Point mutations in a minibinder against a polyketide cyclase/dehydrase

The target is a polyketide cyclase/dehydrase from Pseudomonadota, or possibly one domain of it.

Target sequence: MWIKTTSLIVNGLSADKVWKVWTDVNQWHTWQDDIEYAKLEGEFKAETVLKFKPIGGPKINIDLIEVKENSMFTDLTKFPLARMYDSHELVEHGNQLEIRSTLKIEGPLSWLWKKLVAENVASGMDKQLARLVERSQNV

Starting binder sequence: DEDDDDDDVDLSRMSLPDLLEYLRDMLEKLKKERRKAAEDSSDEDEEDERAFYLYAFEAAIKALEELYEEVKKLLEAQ

The predicted pose of the binder on its target:
């Protein structure tokens, strides 16, 4: 099992503003790099499937497995003999907001999918959080 | 917190013969699961998932086959 956590702390930004941007799946391509499209039909809730297409890659079905409004959501990508979990958290500390992304991969071939996919995803997490904050401050 | 290494396969601690056998076993599992995924035909959501899985299986099998051949060369050089 491999885990990577990245976080950002910002002042004067509320969790509900970040939540609106982070969960607007259909607009992810407008502020995240390397996304051709992302699509959610229906509500942003557990047991819903996201349709996701990275630039240069195949269509991927990503399962939403846990959603706590304004607080966190976790999605799951299934690989052969491995599972990748991407957790998204918003924690308010007074007038500070901590925005946290955690990427976890587990399973018999987790070492393989770490090298092929997860390390590349993790390398972009800092920039993704910065873009999320920038976008959330303009809503 | 309770995740510290106890569940993971550590390839660097295997002998070359053990690593070769491990890679062969993983390749067998991958090819079996790939055939199973290729035979499923349920609905539209599973069709997209199946297409991704087949793509991912090909990538994984290629990576393991390349590693297998590299380990085999190392073992033959001993």
């Amino acid at each position: 099992m491999w885990i990577k956590t990245t976080s950002l702390i910002v002042n004067g930004l509320s969790a509900d503003k970040v939540w609106k941007v982070w969960t607007d799946v259909n607009q992810w391509h407008t502020w995240q790099d390397d996304i051709e499209y992302a699509k959610l039909e229906g509500e942003f809730k557990a047991e819903t499937v996201l349709k996701f297409k990275p630039i240069g890659g195949p269509k991927i079905n990503i399962d939403l497995i846990e959603v706590k409004e304004n607080s966190m959501f976790t999605d799951l990508t299934k690989f052969p003999l491995a599972r990748m979990y991407d957790s998204h958290e918003l924690v308010e500390h007074g007038n500070q907001l901590e925005i946290r992304s955690t990427l976890k991969i587990e399973g018999p071939l987790s070492w393989l999918w770490k090298k092929l996919v997860a390390e590349n995803v993790a390398s972009g997490m800092d920039k993704q959080l910065a873009r999320l904050v920038e976008r959330s401050q303009n809503v | 917190d309770e995740d510290d290494d106890d569940d993971d396969v550590d390839l660097s601690r295997m002998s070359l013969p053990d690593l070769l056998e491990y890679l062969r076993d993983m390749l067998e599992k991958l090819k079996k699961e790939r055939r199973k995924a290729a035979e499923d035909s349920s609905d539209e959501d599973e069709e997209d998932e199946r297409a991704f899985y087949l793509y991912a299986f090909e990538a994984a099998i290629k990576a393991l086959e390349e590693l297998y051949e590299e380990v085999k060369k190392l073992l033959e050089a001993q």

Nothing here is measured in a lab: both the structures and the effect of each mutation are computed predictions.

Trial 1. L67P is predicted to weaken binding severely, and the starting design remains the running best. Leu67, on the binder's third helix, rests against the target's Trp111, while the proline variant has no reliable bound position. Proline lacks the backbone NH that a helix needs for hydrogen bonding, so it probably distorts the helix as well as removing a hydrophobic contact.

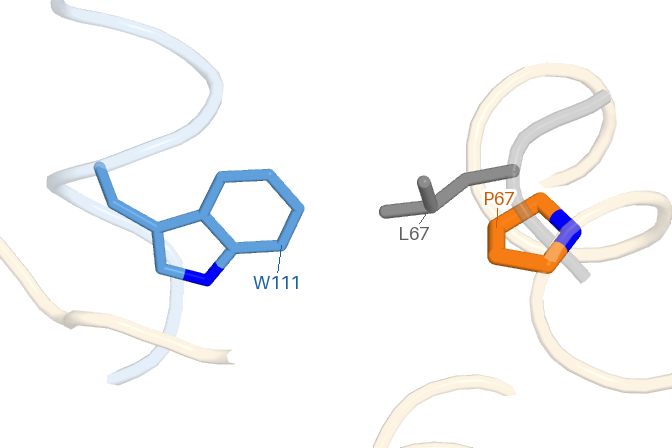
L67P beside the target's Trp111, with the old side chain in gray, the new one in orange and the target in blue. Dashes in these pictures mark polar contacts in a single prediction; only those that persist from model to model count as bonds in the text.

Trial 2. L64W scores far below the running best and is dropped. The binder's Leu64 lies a turn earlier on the same helix, against the target's Leu109 and Trp111. With tryptophan there, the binder cannot be placed with confidence. Both side chains are hydrophobic, so the likely problem is a rigid double ring in a space that suits leucine.

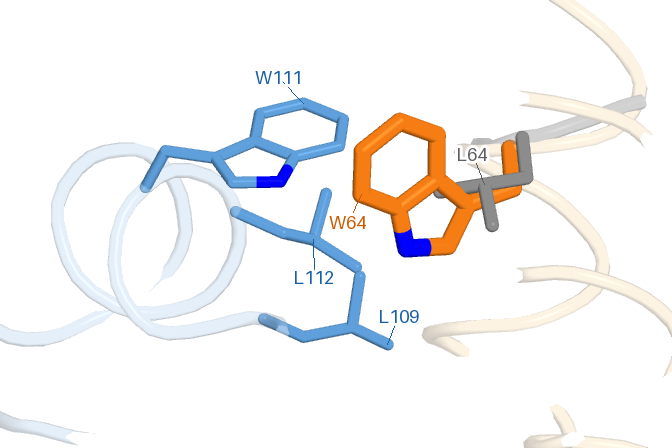
L64W laid onto the earlier design's pose, with the target's Leu109, Trp111 and Leu112.

Trial 3. For A63M, the predicted effect is strongly negative, so alanine stays. Ala63, on the binder's third helix, only grazes the target's Leu112, and the methionine variant yields no trustworthy complex. The long side chain may fit poorly here, but so faint a starting contact does not explain the size of the loss.

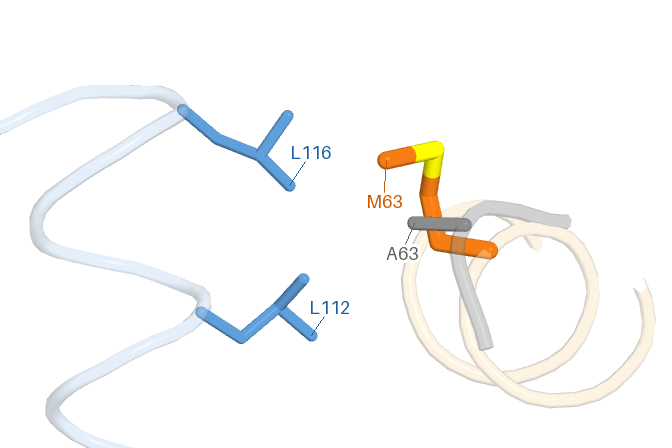
A63M with the target's Leu112 and Leu116.

Trial 4. F57H is predicted to strengthen binding greatly and becomes the running best. At this position on the third helix, both phenylalanine and histidine lie against the target's Pro80, while the binder's Tyr53 loses its contact with the target's Phe79 after the change. A smaller, more polar ring may suit these surroundings while still offering the proline a flat face, though the contacts alone do not account for the gain.

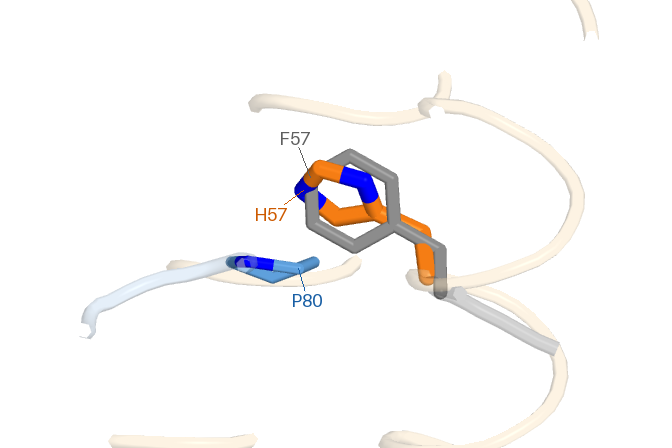
F57H with the target's Pro80.

Trial 5. Y22E scores below the running best and is discarded. Tyr22, on the binder's second helix, hydrogen bonds to the target's Pro108 backbone and to its Trp111, and also leans on that tryptophan. Glutamate holds no lasting contact with the target, and a new one between the binder's Ala63 and the target's Leu112 does not compensate. The site appears to favor tyrosine's combination of a ring and a hydrogen bond donor, both of which a charged glutamate lacks.

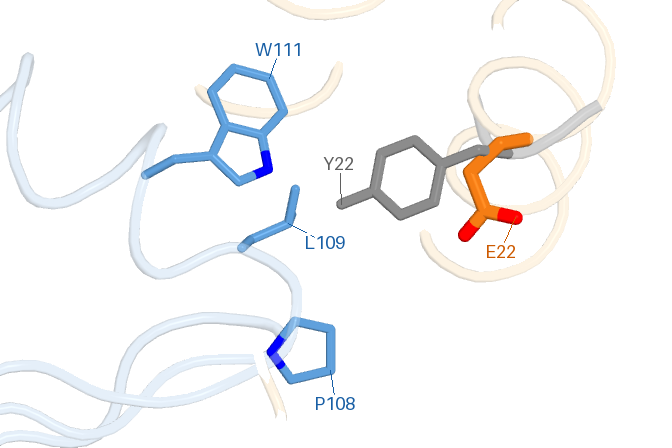
Y22E with the target's Pro108, Leu109 and Trp111.

Trial 6. The predicted effect of E49S is negative, and it is not kept. Glu49, on the binder's third helix, only brushes the target's Asn61, whereas serine makes fuller contact with it, so the contacts do not explain the loss. One possibility is that serine, a relatively poor helix former, makes this stretch less stable.

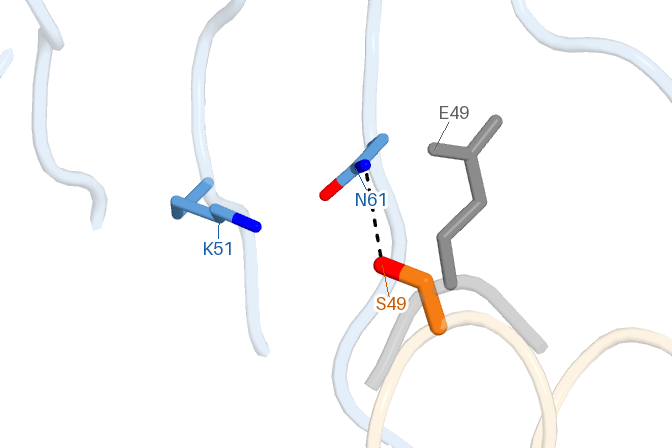
E49S with the target's Lys51 and Asn61.

Trial 7. D6N leaves predicted binding about the same, and the running best stands. Asp6, in the binder's first helix, touches the target's Met1, while asparagine finds no consistent partner. This suggests that neither that contact nor the negative charge contributes much.

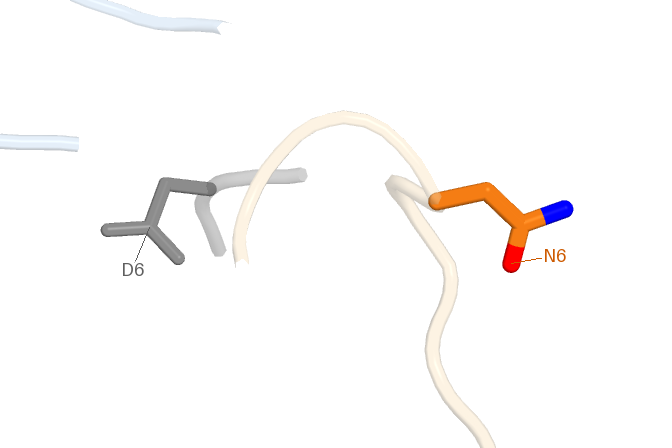
D6N with the old binder laid onto the new pose and no target residue close enough to be drawn.

Trial 8. A60L is predicted to weaken binding and is set aside. Ala60, on the binder's third helix, sits against the target's Trp113. Leucine reaches the target's Pro80 and Leu112 as well, but the binder shifts. Its Asp1 and Asp8 gain salt bridges to the target's Lys4 and Lys114, respectively, and its Val9 meets the target's Trp111. Meanwhile its Tyr22 loses the hydrogen bond to the target's Pro108 backbone, and its Phe52 leaves the target's Ile60 and Phe79. The larger side chain seems to push the binder out of a better fit, at a cost the new contacts do not repay.

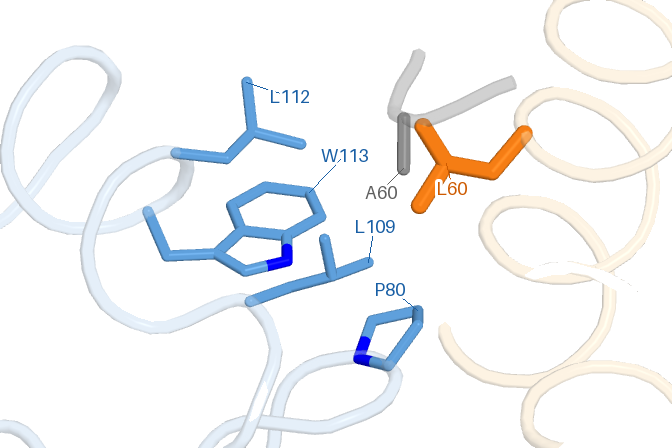
A60L with the target's Pro80, Leu109, Leu112 and Trp113.

Trial 9. D6M scores above the running best and is carried forward with F57H. Where aspartate touches only the target's Met1, methionine settles against the target's Leu81, Ala82, Arg83, Gly107 and Pro108, and its backbone hydrogen bonds to that of Gly107. Elsewhere, the binder's Asp8 gains contact with the target's Glu106, and the binder's Leu64 loses contact with the target's Leu112. Since asparagine makes no difference here, the gain probably comes from a flexible hydrophobic side chain covering this patch, rather than from removing the charge.

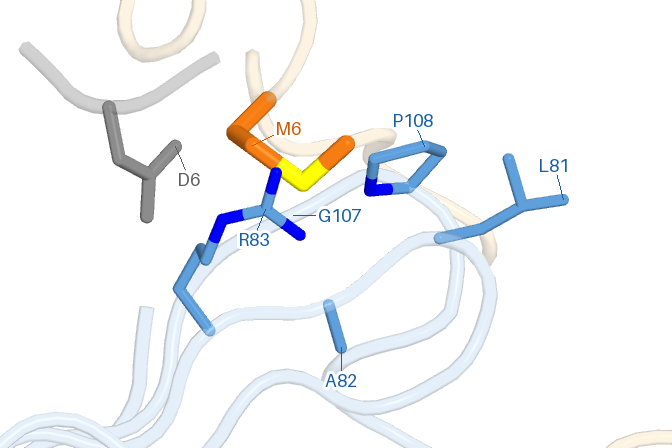
D6M with the old binder laid onto the new pose, showing the target's Leu81, Ala82, Arg83, Gly107 and Pro108.

Trial 10. A59M scores about level with the running best and is not adopted. Ala59, on the binder's third helix, has no persistent contact with the target, and methionine only skims the target's Trp113 and Leu116. There appears to be room for a longer nonpolar side chain, but little for it to grip.

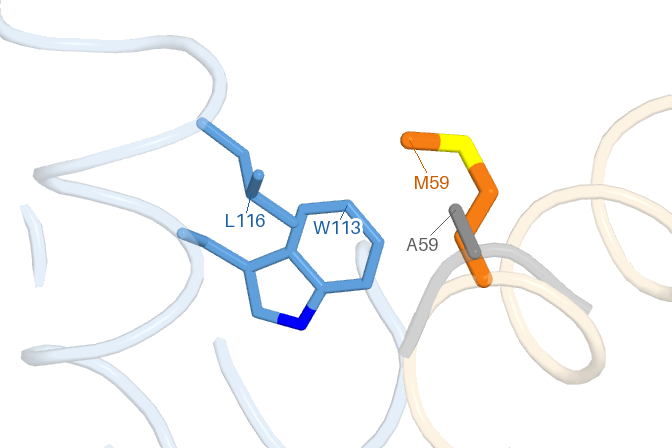
A59M with the target's Trp113 and Leu116.

Trial 11. A59D has a large negative predicted effect and is rejected. Like alanine, aspartate makes no stable contact with the target, yet the binder's Met6 comes away from the target's Leu81, Ala82 and Arg83. The damage therefore looks indirect. Unlike alanine and methionine, aspartate is a poor fit in the middle of a helix, and it may also put a charge too near a hydrophobic surface.

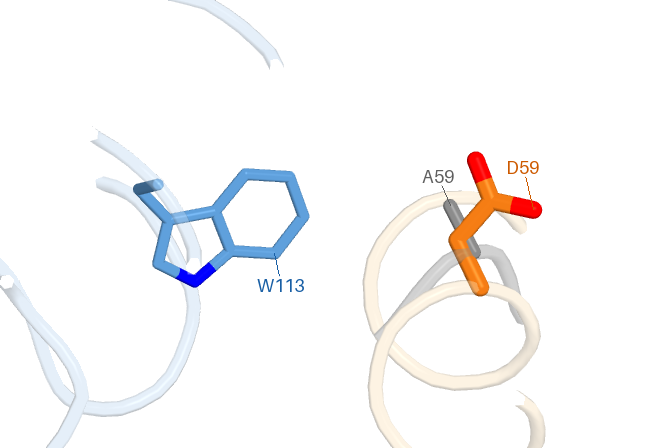
A59D with the target's Trp113.

Trial 12. With A56T the predicted effect is positive, and the mutation joins F57H and D6M in the running best. Ala56, on the binder's third helix, contacts the target's Pro80 and Trp113. Threonine keeps both and adds the target's Phe79. A modest increase in size plausibly fills a gap among these rings without crowding them.

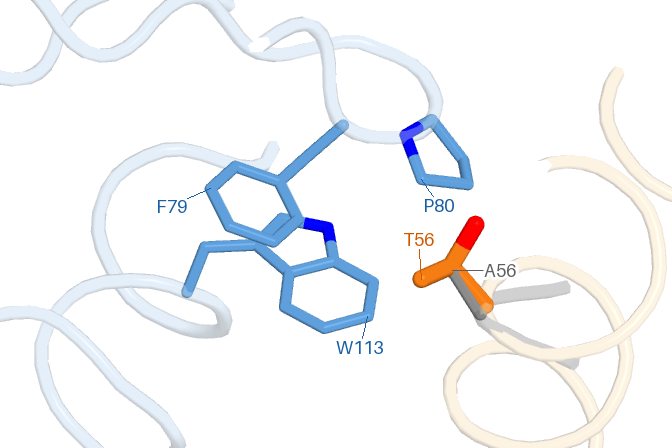
A56T with the target's Phe79, Pro80 and Trp113.

Trial 13. F52R is predicted to weaken binding sharply, so phenylalanine stays. Phe52, on the binder's third helix, nestles among the target's Pro58, Ile60 and Phe79, while the arginine variant has no dependable docked arrangement. The aromatic ring likely serves as an anchor in this nonpolar patch, where burying a charge would be costly.

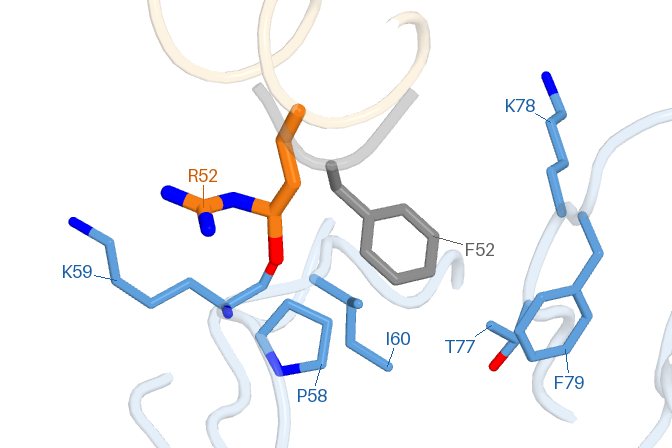
F52R with the target's Pro58, Lys59, Ile60, Thr77, Lys78 and Phe79.

Trial 14. L11I makes no appreciable difference to predicted binding and is left out. From this binder loop, either side chain lies against the target's Trp111. The variant also brings the binder's Leu23 against that tryptophan and the binder's Leu64 against the target's Leu112, without evident benefit. The loop seems able to accommodate either hydrophobic shape.

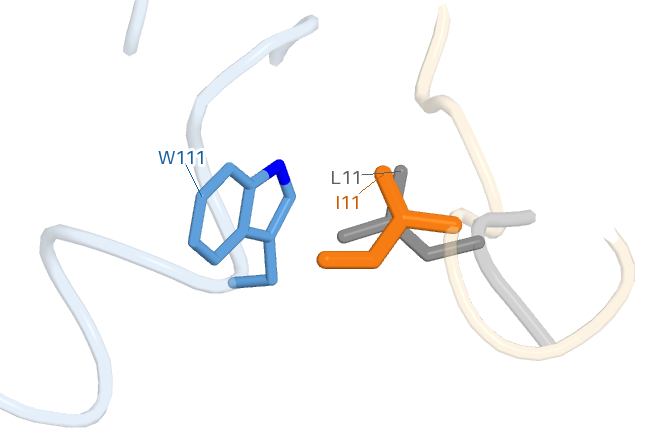
L11I with the target's Trp111.

Trial 15. The predicted effect of E49D is neutral, so glutamate remains. Aspartate turns a glancing contact with the target's Asn61 into closer packing and a hydrogen bond, which may be worth little if water competes for the same groups. Aspartate is also a weak helix former, so helix preference alone is a doubtful explanation for the earlier loss with serine.

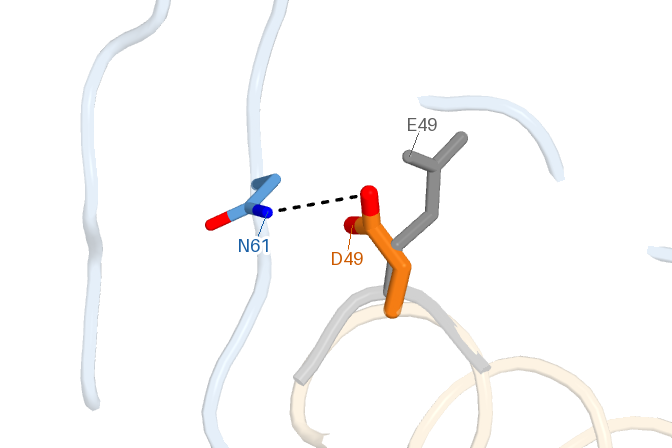
E49D with the target's Asn61.

Trial 16. A63I scores on a par with the running best and is not carried forward. Isoleucine presses against the target's Leu112 and Leu116, where alanine hardly reaches the former. However, the binder's Tyr22, Thr56 and Ala60 lose their packing against the target's Trp111, Phe79 and Trp113, respectively, so gains and losses may cancel. Extra bulk alone thus cannot explain methionine's result here; side chain shape or the mutations adopted since may matter.

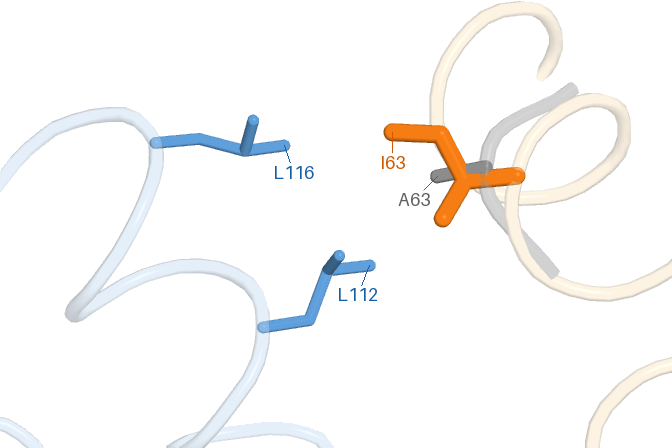
A63I with the target's Leu112 and Leu116.

Trial 17. With A51E, predicted binding is essentially unchanged, and the running best holds. Neither alanine nor glutamate engages the target from this position on the binder's third helix. Both suit a helix, which is probably why the swap is tolerated.

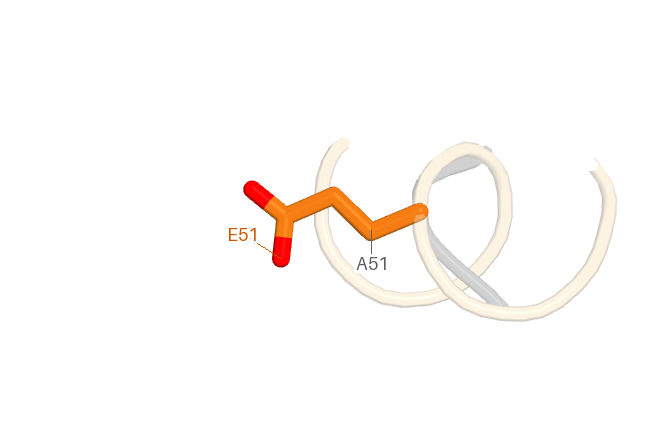
A51E, with no target residue near enough to be drawn.

Trial 18. D48E is predicted neither to strengthen nor to weaken binding noticeably, and aspartate is retained. Asp48, on the binder's third helix, lies against the target's Lys59 and forms a salt bridge with it. The longer glutamate preserves this and adds a bridge to the target's Lys51. Surface ion pairs often yield little, because forming them costs hydration and side chain freedom, and that may apply here.

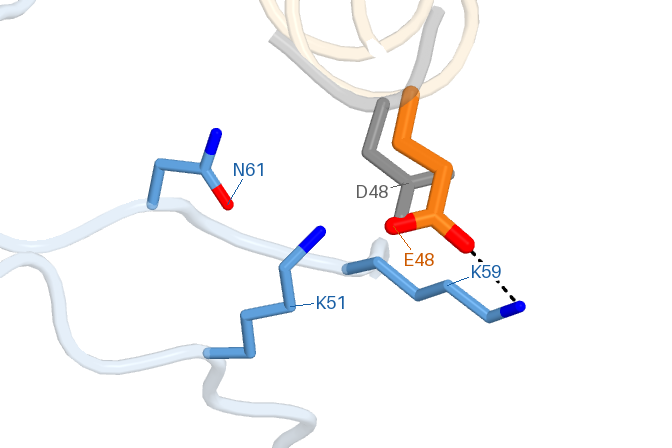
D48E with the target's Lys51, Lys59 and Asn61.

Trial 19. E49R scores about the same as the running best and is not taken up. Arginine makes fuller contact with the target's Asn61 than glutamate does and forms a salt bridge with the target's Asp63. The binder's Asp45 also gains a bridge to the target's Lys51, but the binder's Asp48 loses both its packing and its bridge with the target's Lys59. The charges seem to trade partners for no net gain.

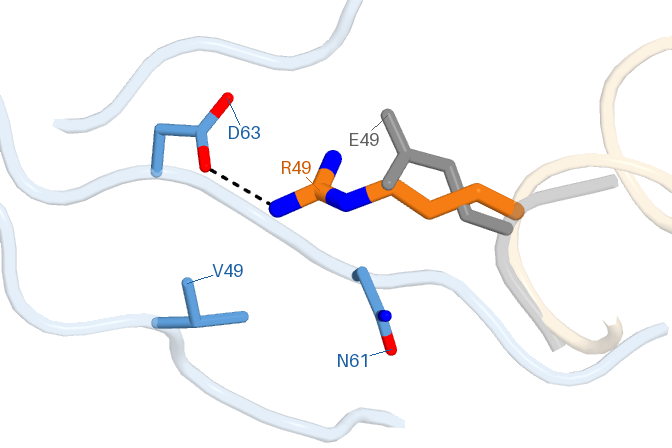
E49R with the target's Val49, Asn61 and Asp63.

The best design overall carries D6M, A56T and F57H. It scores far above the starting design, and its interface is predicted with confidence.

Final binder sequence: DEDDDMDDVDLSRMSLPDLLEYLRDMLEKLKKERRKAAEDSSDEDEEDERAFYLYTHEAAIKALEELYEEVKKLLEAQ

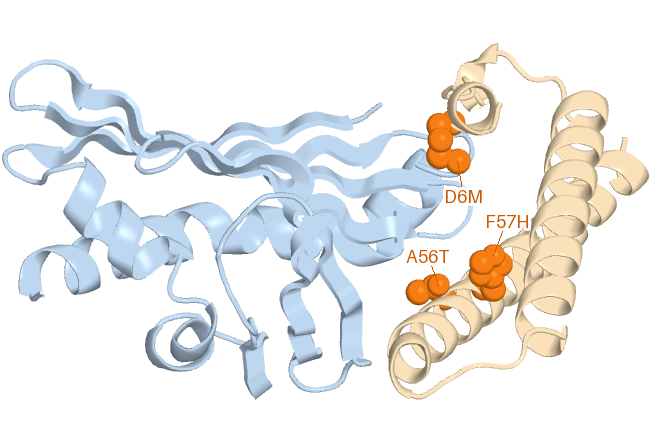
The whole final complex, with the target in pale blue, the binder in pale orange and the side chains changed by D6M, A56T and F57H as orange spheres.

Against this target, the predictions favor a binder that covers the nonpolar surface around the target's Phe79, Pro80, Leu109, Trp111 and Trp113 with closely sized side chains. On the binder's third helix, that means an aromatic ring at 52, a compact threonine at 56, histidine over phenylalanine at 57, a small alanine at 60, and leucines at 64 and 67. Elsewhere on the binder, they favor tyrosine at 22 for its ring and hydrogen bonds, leucine or isoleucine at 11, and methionine at 6 to reach the patch around the target's Leu81 and Gly107. The binder's Asp8, Val9, Met26, Leu30 and Tyr55 also make contact in the final model, but their preferences are untested.

The changes the predictions disfavor in the binder are proline at 67, added bulk such as leucine at 60 or tryptophan at 64, methionine at 63, serine at 49, and the charged side chains tried at 22, 52 and 59. Extra salt bridges or hydrogen bonds from positions 48 and 49 bring no predicted benefit, so the fit against the hydrophobic surface appears to matter more than added polar contacts at its edge.